# Fitting a nanobody to ribosomal protein uL30

Our story began with a tryptophan, a broad aromatic side chain on a helix, surrounded by charged neighbours. It belonged to our target, the large ribosomal subunit protein uL30 from Actinomycetes. None of these binders was made or tested; their structures and binding effects were all predicted.

The target sequence: MSQLKITQVRSTIGARWKQRESLRTLGLRRIRHSVIREDNPQTRGLIAVVSHLVEVAPADASSAGTGGSKK

The starting nanobody: EVQLVESGGGLVQPGGSLRLSCAASGRTSSTIAMAWYRQAPGKGRELVAGIGSDGDTEYADSVKGRFTISRDNAKNTLYLQMNSLRPEDTAVYYCVAIVLEPGPYGPDYLYLDDYWGQGTLVTVSS

Co-folded model of the target and the binder:
């Protein structure tokens, strides 16, 4: 399973338009909301722009104890 | 890469209208959003209006109701219709595109880069 759970952990206050559009493209619109996205080059690129605003975890880790991805 | 060329600027009286155009060329298929920014003398660049690939729009509070952003995908052209112009709208207007493209770590990572045009001057003055 190559999906990511991406959670917005900081607000967009003070964020530049490029960062806001990256979050919008990911489907994140407000703090504490999460989306599930495929782990692919597009998703990785969008996350990189907003890495300071989000937390990322393997989506299959929503089943506690997911193998080598714990931490 | 994407190249952006603005046109349509000029001198206009307060209350007048202008329509700015921005022709995009190059690898435009990876563009995820486009926008107009402006820079008044002695000021920083500020977002005026943006449009996403899905057509969702955003406007600065100072231009809401007066300016309209639009995009013609067939012509790869971004427009800004500016109505009810005020002296405070005087600035160099820049077209901007944000694009997902390969970066220095190879094709497994795409990066969100921005490309800027050269700008077109809009002067609103009696």
């Amino acid at each position: 399973m190559s999906q990511l759970k991406i959670t917005q952990v900081r607000s967009t206050i003070g964020a530049r338009w490029k960062q806001r559009e990256s979050l919008r493209t990911l489907g994140l619109r407000r703090i504490r909301h999460s989306v599930i996205r495929e782990d692919n080059p597009q998703t990785r690129g969008l996350i990189a722009v907003v890495s300071h605003l989000v937390e990322v975890a393997p989506a299959d880790a929503s089943s506690a104890g997911t193998g080598g991805s714990k931490k | 890469e994407v190249q952006l060329v603005e046109s349509g600027g000029g001198l206009v009286q307060p209350g007048g209208s202008l329509r700015l155009s921005c022709a995009a060329s190059g690898r435009t298929s990876s563009t995820i959003a486009m926008a107009w920014y402006r820079q008044a003398p002695g000021k920083g660049r500020e977002l005026v209006a943006g449009i996403g690939s899905d057509g969702d729009t955003e406007y600065a509070d100072s231009v809401k109701g007066r300016f309209t952003i639009s995009r013609d995908n067939a012509k790869n052209t971004l427009y800004l219709q500016m109505n009810s112009l005020r002296p405070e709208d005087t600035a160099v207007y820049y077209c901007v595109a944000i694009v997902l493209e390969p970066g220095p770590y190879g094709p497994d990572y795409l990066y969100l880069d921005d490309y800027w045009g050269q700008g077109t001057l809009v002067t609103v003055s009696s």

Numbering ran sequentially along each chain, with no antibody scheme. The tryptophan was target W17, and against it lay binder A33 and A35 from CDR1, Y37 and L47 from the framework, and I98 from CDR3. In CDR2, D56 and E58 formed salt bridges with target R24 and R20, respectively. CDR3 also met target K18 and a second patch running from P41 to V49.

Each candidate was compared with the template, meaning the best design up to that point.

## Candidate 1: D114->E

The mutation D114->E, in CDR3, performed about the same as the template in silico. The aspartate had formed a salt bridge with target K18, whereas glutamate, one methylene longer, simply rested against that lysine. Keeping a negative charge nearby may have been enough. The template kept D114.

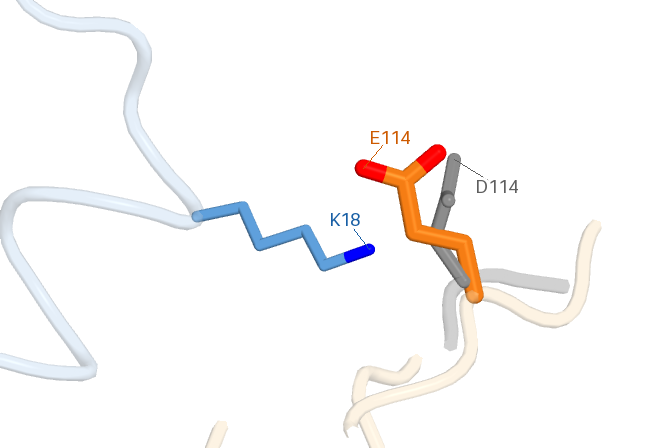
D114->E beside target K18, with the old side chain in gray, the new one in orange and the target in blue. Each close-up shows one of several predicted models, with close polar atoms joined by dashes; the text counts only contacts that most of the models share.

## Candidate 2: I98->V

I98->V, also in CDR3, gave a poorer predicted binder. Isoleucine had lain against target W17, K18 and E21, and with valine the nanobody could not be placed reliably. Valine was a carbon shorter, so it plausibly filled that space less well. I98 stayed.

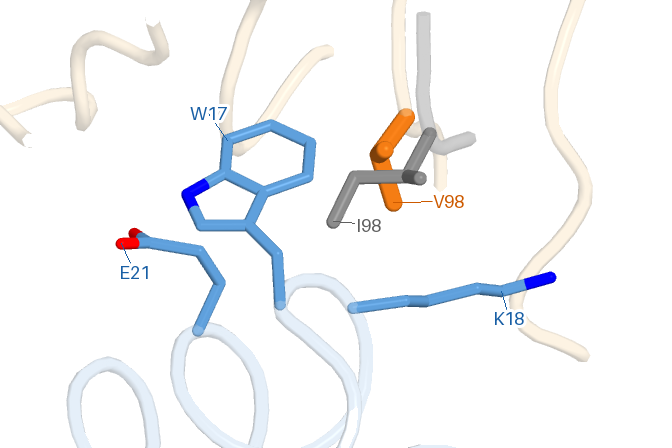
I98->V with target W17, K18 and E21.

## Candidate 3: L110->Y

With L110->Y, further along CDR3, the candidate outperformed the template in silico. Leucine had touched target P41 and Q42, and its backbone had hydrogen-bonded to that of P41. Tyrosine touched the same residues but hydrogen-bonded to Q42 instead, while binder Y109 lost its contact with target R44. A broad ring with some polar character may have suited this proline and glutamine surface. This candidate became the template.

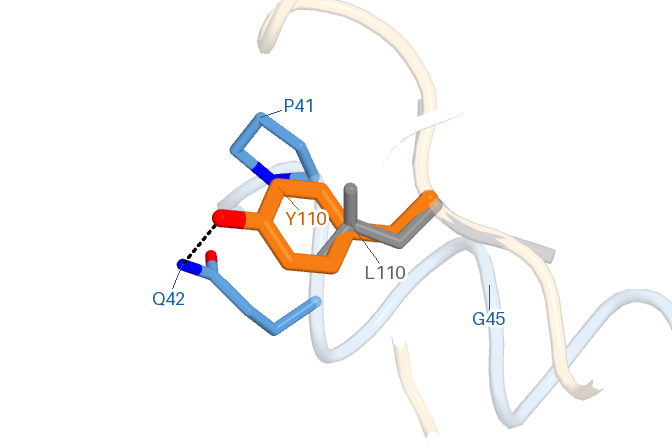
L110->Y with target P41, Q42 and G45.

## Candidate 4: Y110->P

At the same position, Y110->P left the nanobody far less likely to bind, by the model. Tyrosine had covered target P41 and Q42 and hydrogen-bonded to the latter; the proline variant yielded no trustworthy arrangement. Proline removed the aromatic surface and constrained the backbone, and either could have been costly. Y110 remained.

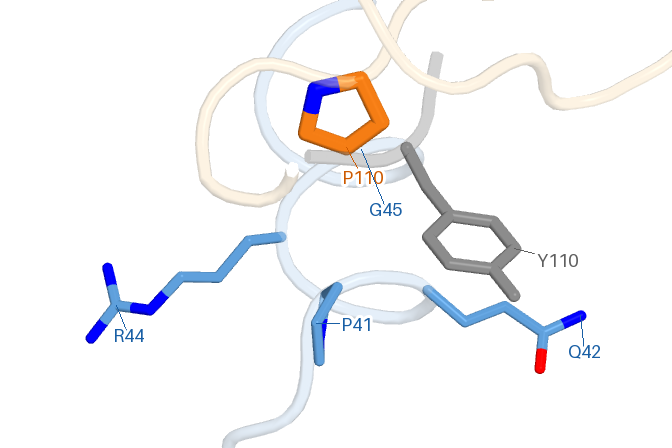
Y110->P with target P41, Q42, R44 and G45.

## Candidate 5: G50->F

In CDR2, G50->F was far inferior by the score. Glycine had only grazed target W17, and with phenylalanine no convincing complex emerged. An aromatic ring beside a tryptophan might sound attractive, but binder side chains already surrounded W17, and there was probably no room for another. The template kept its glycine.

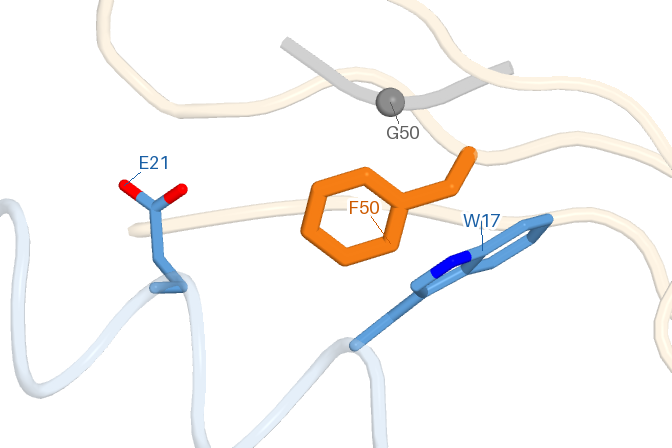
G50->F near target W17 and E21.

## Candidate 6: L100->P

Back in CDR3, L100->P produced a much poorer predicted binder. Leucine had nestled against target Q42 and L46, while the variant's position on the target was left uncertain. Proline likely gave up nonpolar reach toward L46, and it may also have distorted the loop. L100 was retained.

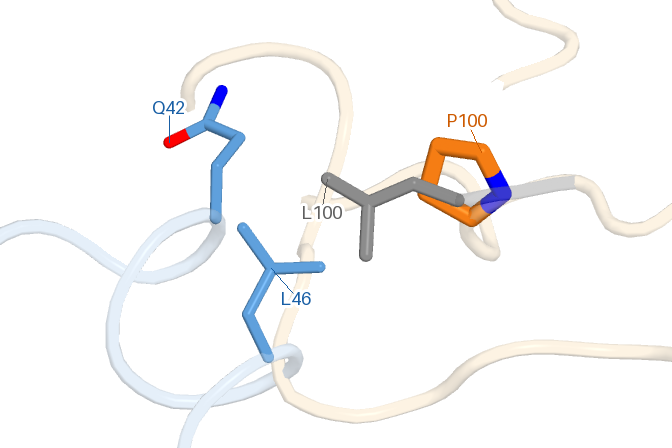
L100->P, laid onto the earlier design's pose, with target Q42 and L46.

## Candidate 7: L112->Q

The CDR3 mutation L112->Q underperformed badly in silico. In the template, leucine had pressed against target K18, L46 and V49, with a backbone hydrogen bond to K18. The glutamine variant offered no dependable structure to inspect. Its polar amide was presumably a poor match for this largely hydrocarbon surface, and the mutation was dropped.

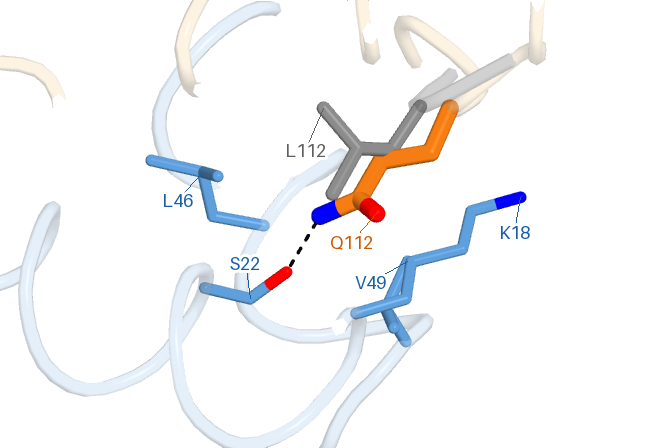
L112->Q among target K18, S22, L46 and V49.

## Candidate 8: D113->N

One residue along, D113->N made the nanobody more likely to bind, by the model. Aspartate had only brushed target K18, and asparagine did the same, so the contacts did not explain the gain. Chemically, the mutation removed a negative charge next to binder D114 with little change in shape. N113 joined Y110 in the template.

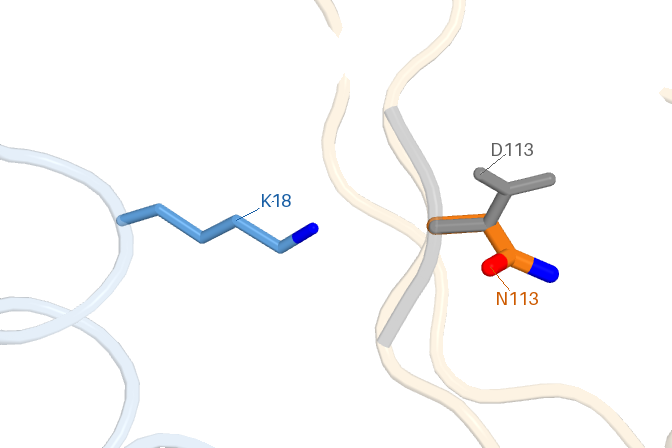
D113->N near target K18.

## Candidate 9: D114->Y

D114->Y turned this template into a far poorer predicted binder. The salt bridge from CDR3 to target K18 gave way to a tyrosine lying against W17 and K18, and binder I32 gained a contact with target E21. Those additions apparently could not replace the charge, a reading consistent with glutamate having been tolerated here. D114 stayed.

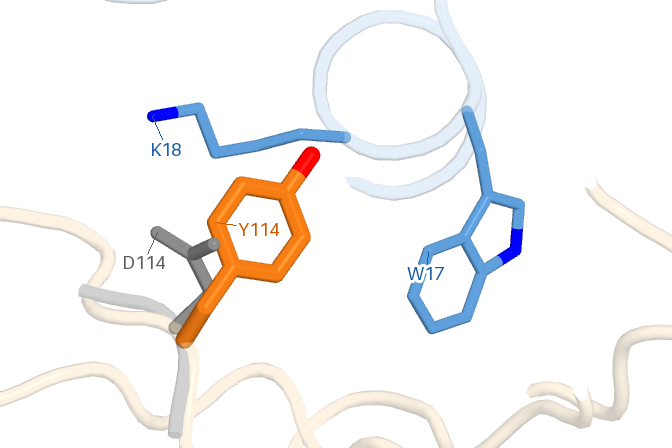
D114->Y with target W17 and K18.

## Candidate 10: Y110->N

Y110->N, in CDR3, proved greatly inferior by the score. Asparagine still touched target P41 and Q42 but lacked tyrosine's hydrogen bond to Q42. Elsewhere, binder D56 settled against target R24, and binder L100 against target G45. Taken with leucine and proline, this suggested that position 110 needed a large side chain, and that polarity alone would not do. The template was unchanged.

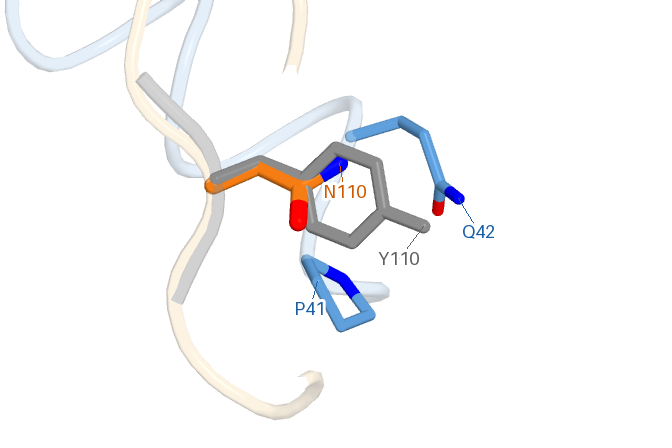
Y110->N beside target P41 and Q42.

## Candidate 11: G52->T

With G52->T in CDR2, the candidate was much less likely to bind, by the model. Glycine had scarcely reached target E21, whereas threonine leaned on target R24. The added side chain may have crowded that arginine, or the loop may have needed glycine's backbone freedom. G52 was kept.

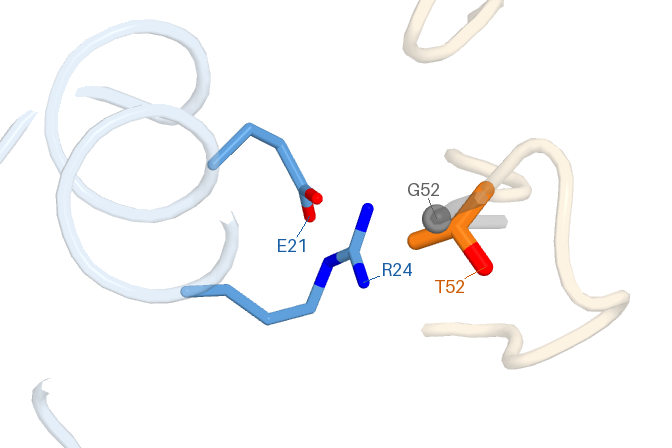
G52->T with target E21 and R24.

## Candidate 12: I98->L

I98->L, in CDR3, yielded a better predicted binder. Leucine met target W17, K18 and E21, just as isoleucine had, so the list of partners did not account for the difference. With the same volume but its branch one carbon further out, leucine perhaps fitted more snugly where the smaller valine had fallen short. L98 was carried forward with Y110 and N113.

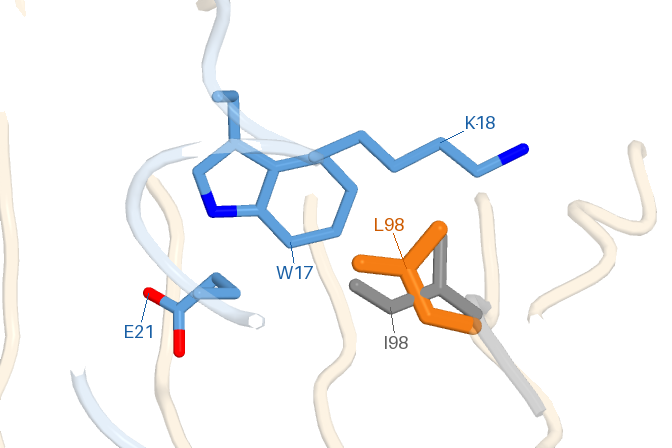
I98->L with target W17, K18 and E21.

## Candidate 13: L112->P

L112->P underperformed the new template by a wide margin in silico. Yet this CDR3 proline kept leucine's backbone hydrogen bond to target K18 and its contacts with K18 and V49, and it also reached L46. Binder Y109 met target R44, binder Y111 met target G45, and binder Y110 gained a backbone hydrogen bond with target P41.

These contacts did not explain the loss, although strain in the loop was one possibility. As with glutamine, the template kept its leucine.

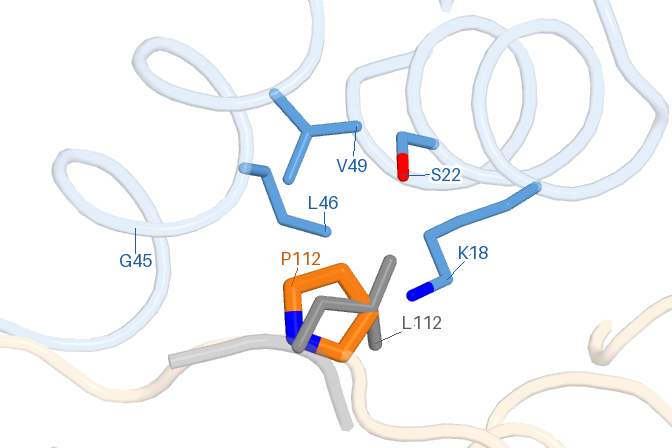
L112->P among target K18, S22, G45, L46 and V49.

## Candidate 14: G52->F

The CDR2 mutation G52->F was inferior by the score. Where glycine had skimmed target E21, phenylalanine lay against R24, and binder I32 picked up a contact with E21. Meanwhile binder D54 lost a salt bridge to target R29 that the template had by then acquired.

A side chain here again seemed to disturb CDR2. Bulk alone was an unlikely explanation, since the smaller threonine had cost its own template more. Glycine remained.

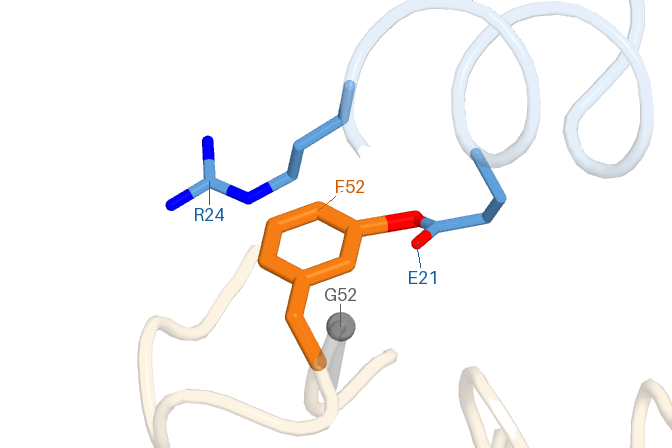
G52->F with target E21 and R24.

## Candidate 15: D56->L

D56->L, also in CDR2, left the nanobody about as likely to bind, by the model. Aspartate's salt bridge with target R24 was replaced by leucine resting against the same arginine. Nonpolar contact may have made up for the lost ion pair, and nearby binder D54 still offered a negative charge. The template kept D56.

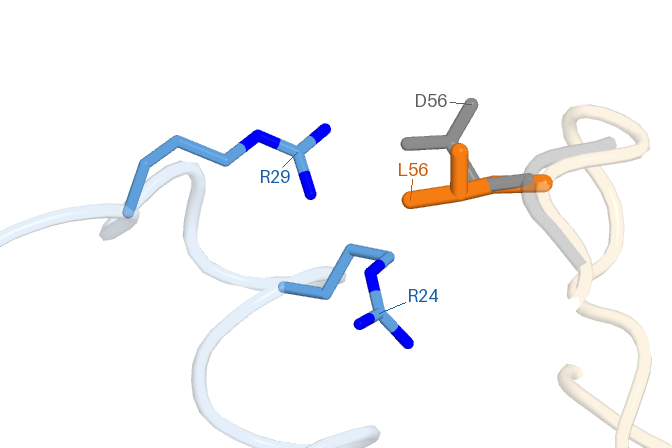
D56->L near target R24 and R29.

## Candidate 16: T57->E

Next door, T57->E was neither superior nor inferior by the score. Threonine had made no consistent contact with the target, and glutamate made none either. The new charge was probably too far from the target's arginines to matter, and it was not carried forward.

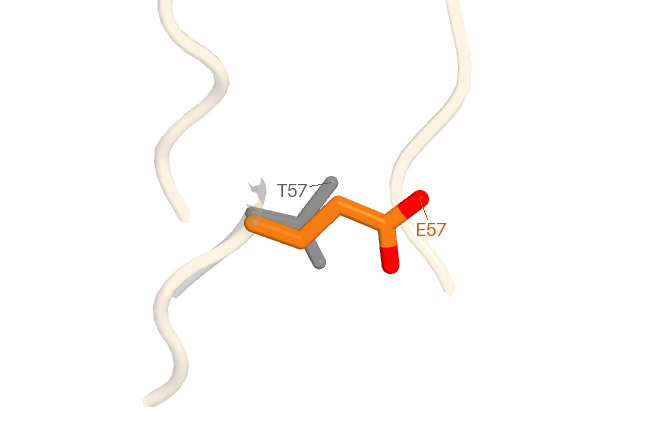
T57->E, with no target residue close enough to be drawn.

## The design with I98->L + L110->Y + D113->N

The best design overall was candidate 12, a far better predicted binder than the start, with a confidently modelled interface. All three of its mutations lay in CDR3.

Its sequence: EVQLVESGGGLVQPGGSLRLSCAASGRTSSTIAMAWYRQAPGKGRELVAGIGSDGDTEYADSVKGRFTISRDNAKNTLYLQMNSLRPEDTAVYYCVALVLEPGPYGPDYYYLNDYWGQGTLVTVSS

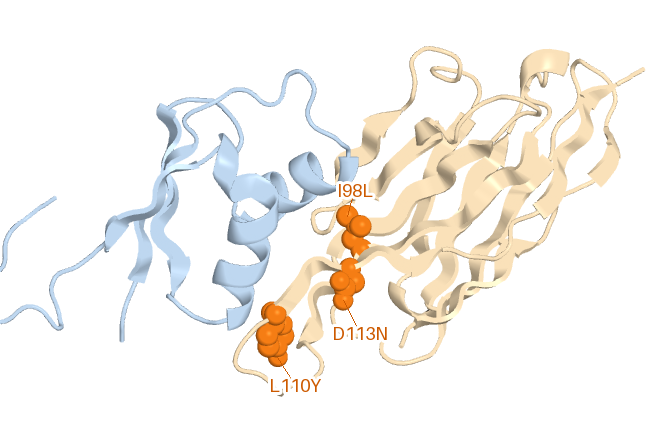
The whole final complex, with the target in pale blue, the binder in pale orange and the side chains from I98->L + L110->Y + D113->N as orange spheres.

## What this target wanted from a binder

The predictions favored a close, largely nonpolar fit around target W17, supplied by binder A33, A35, Y37, L47 and position 98. At 98, leucine was preferred to isoleucine, and isoleucine to valine.

Along CDR3, they favored leucine at 100 against target Q42 and L46, leucine at 112 against target K18 and V49, and a large aromatic residue at 110 over target P41 and Q42. The hydrogen bond from Y110 was absent in the final model, so its covering surface may have mattered more. Target K18 was best served by an acidic residue at binder 114, while neutral asparagine was preferred at 113 for reasons that stayed unclear.

In the final CDR2, D54 paired with target R24 and R29, D56 with R24, and E58 with R20. Of these binder residues only D56 was varied, and it tolerated leucine.

The predictions argued against proline at binder 100, 110 or 112, a polar amide at 110 or 112, tyrosine in place of the charge at 114, and the side chains tried in place of G50 and G52. Several of those candidates gained contacts and were still poorer predicted binders, so suitable shape and charge seemed to count for more than extra contact with the target.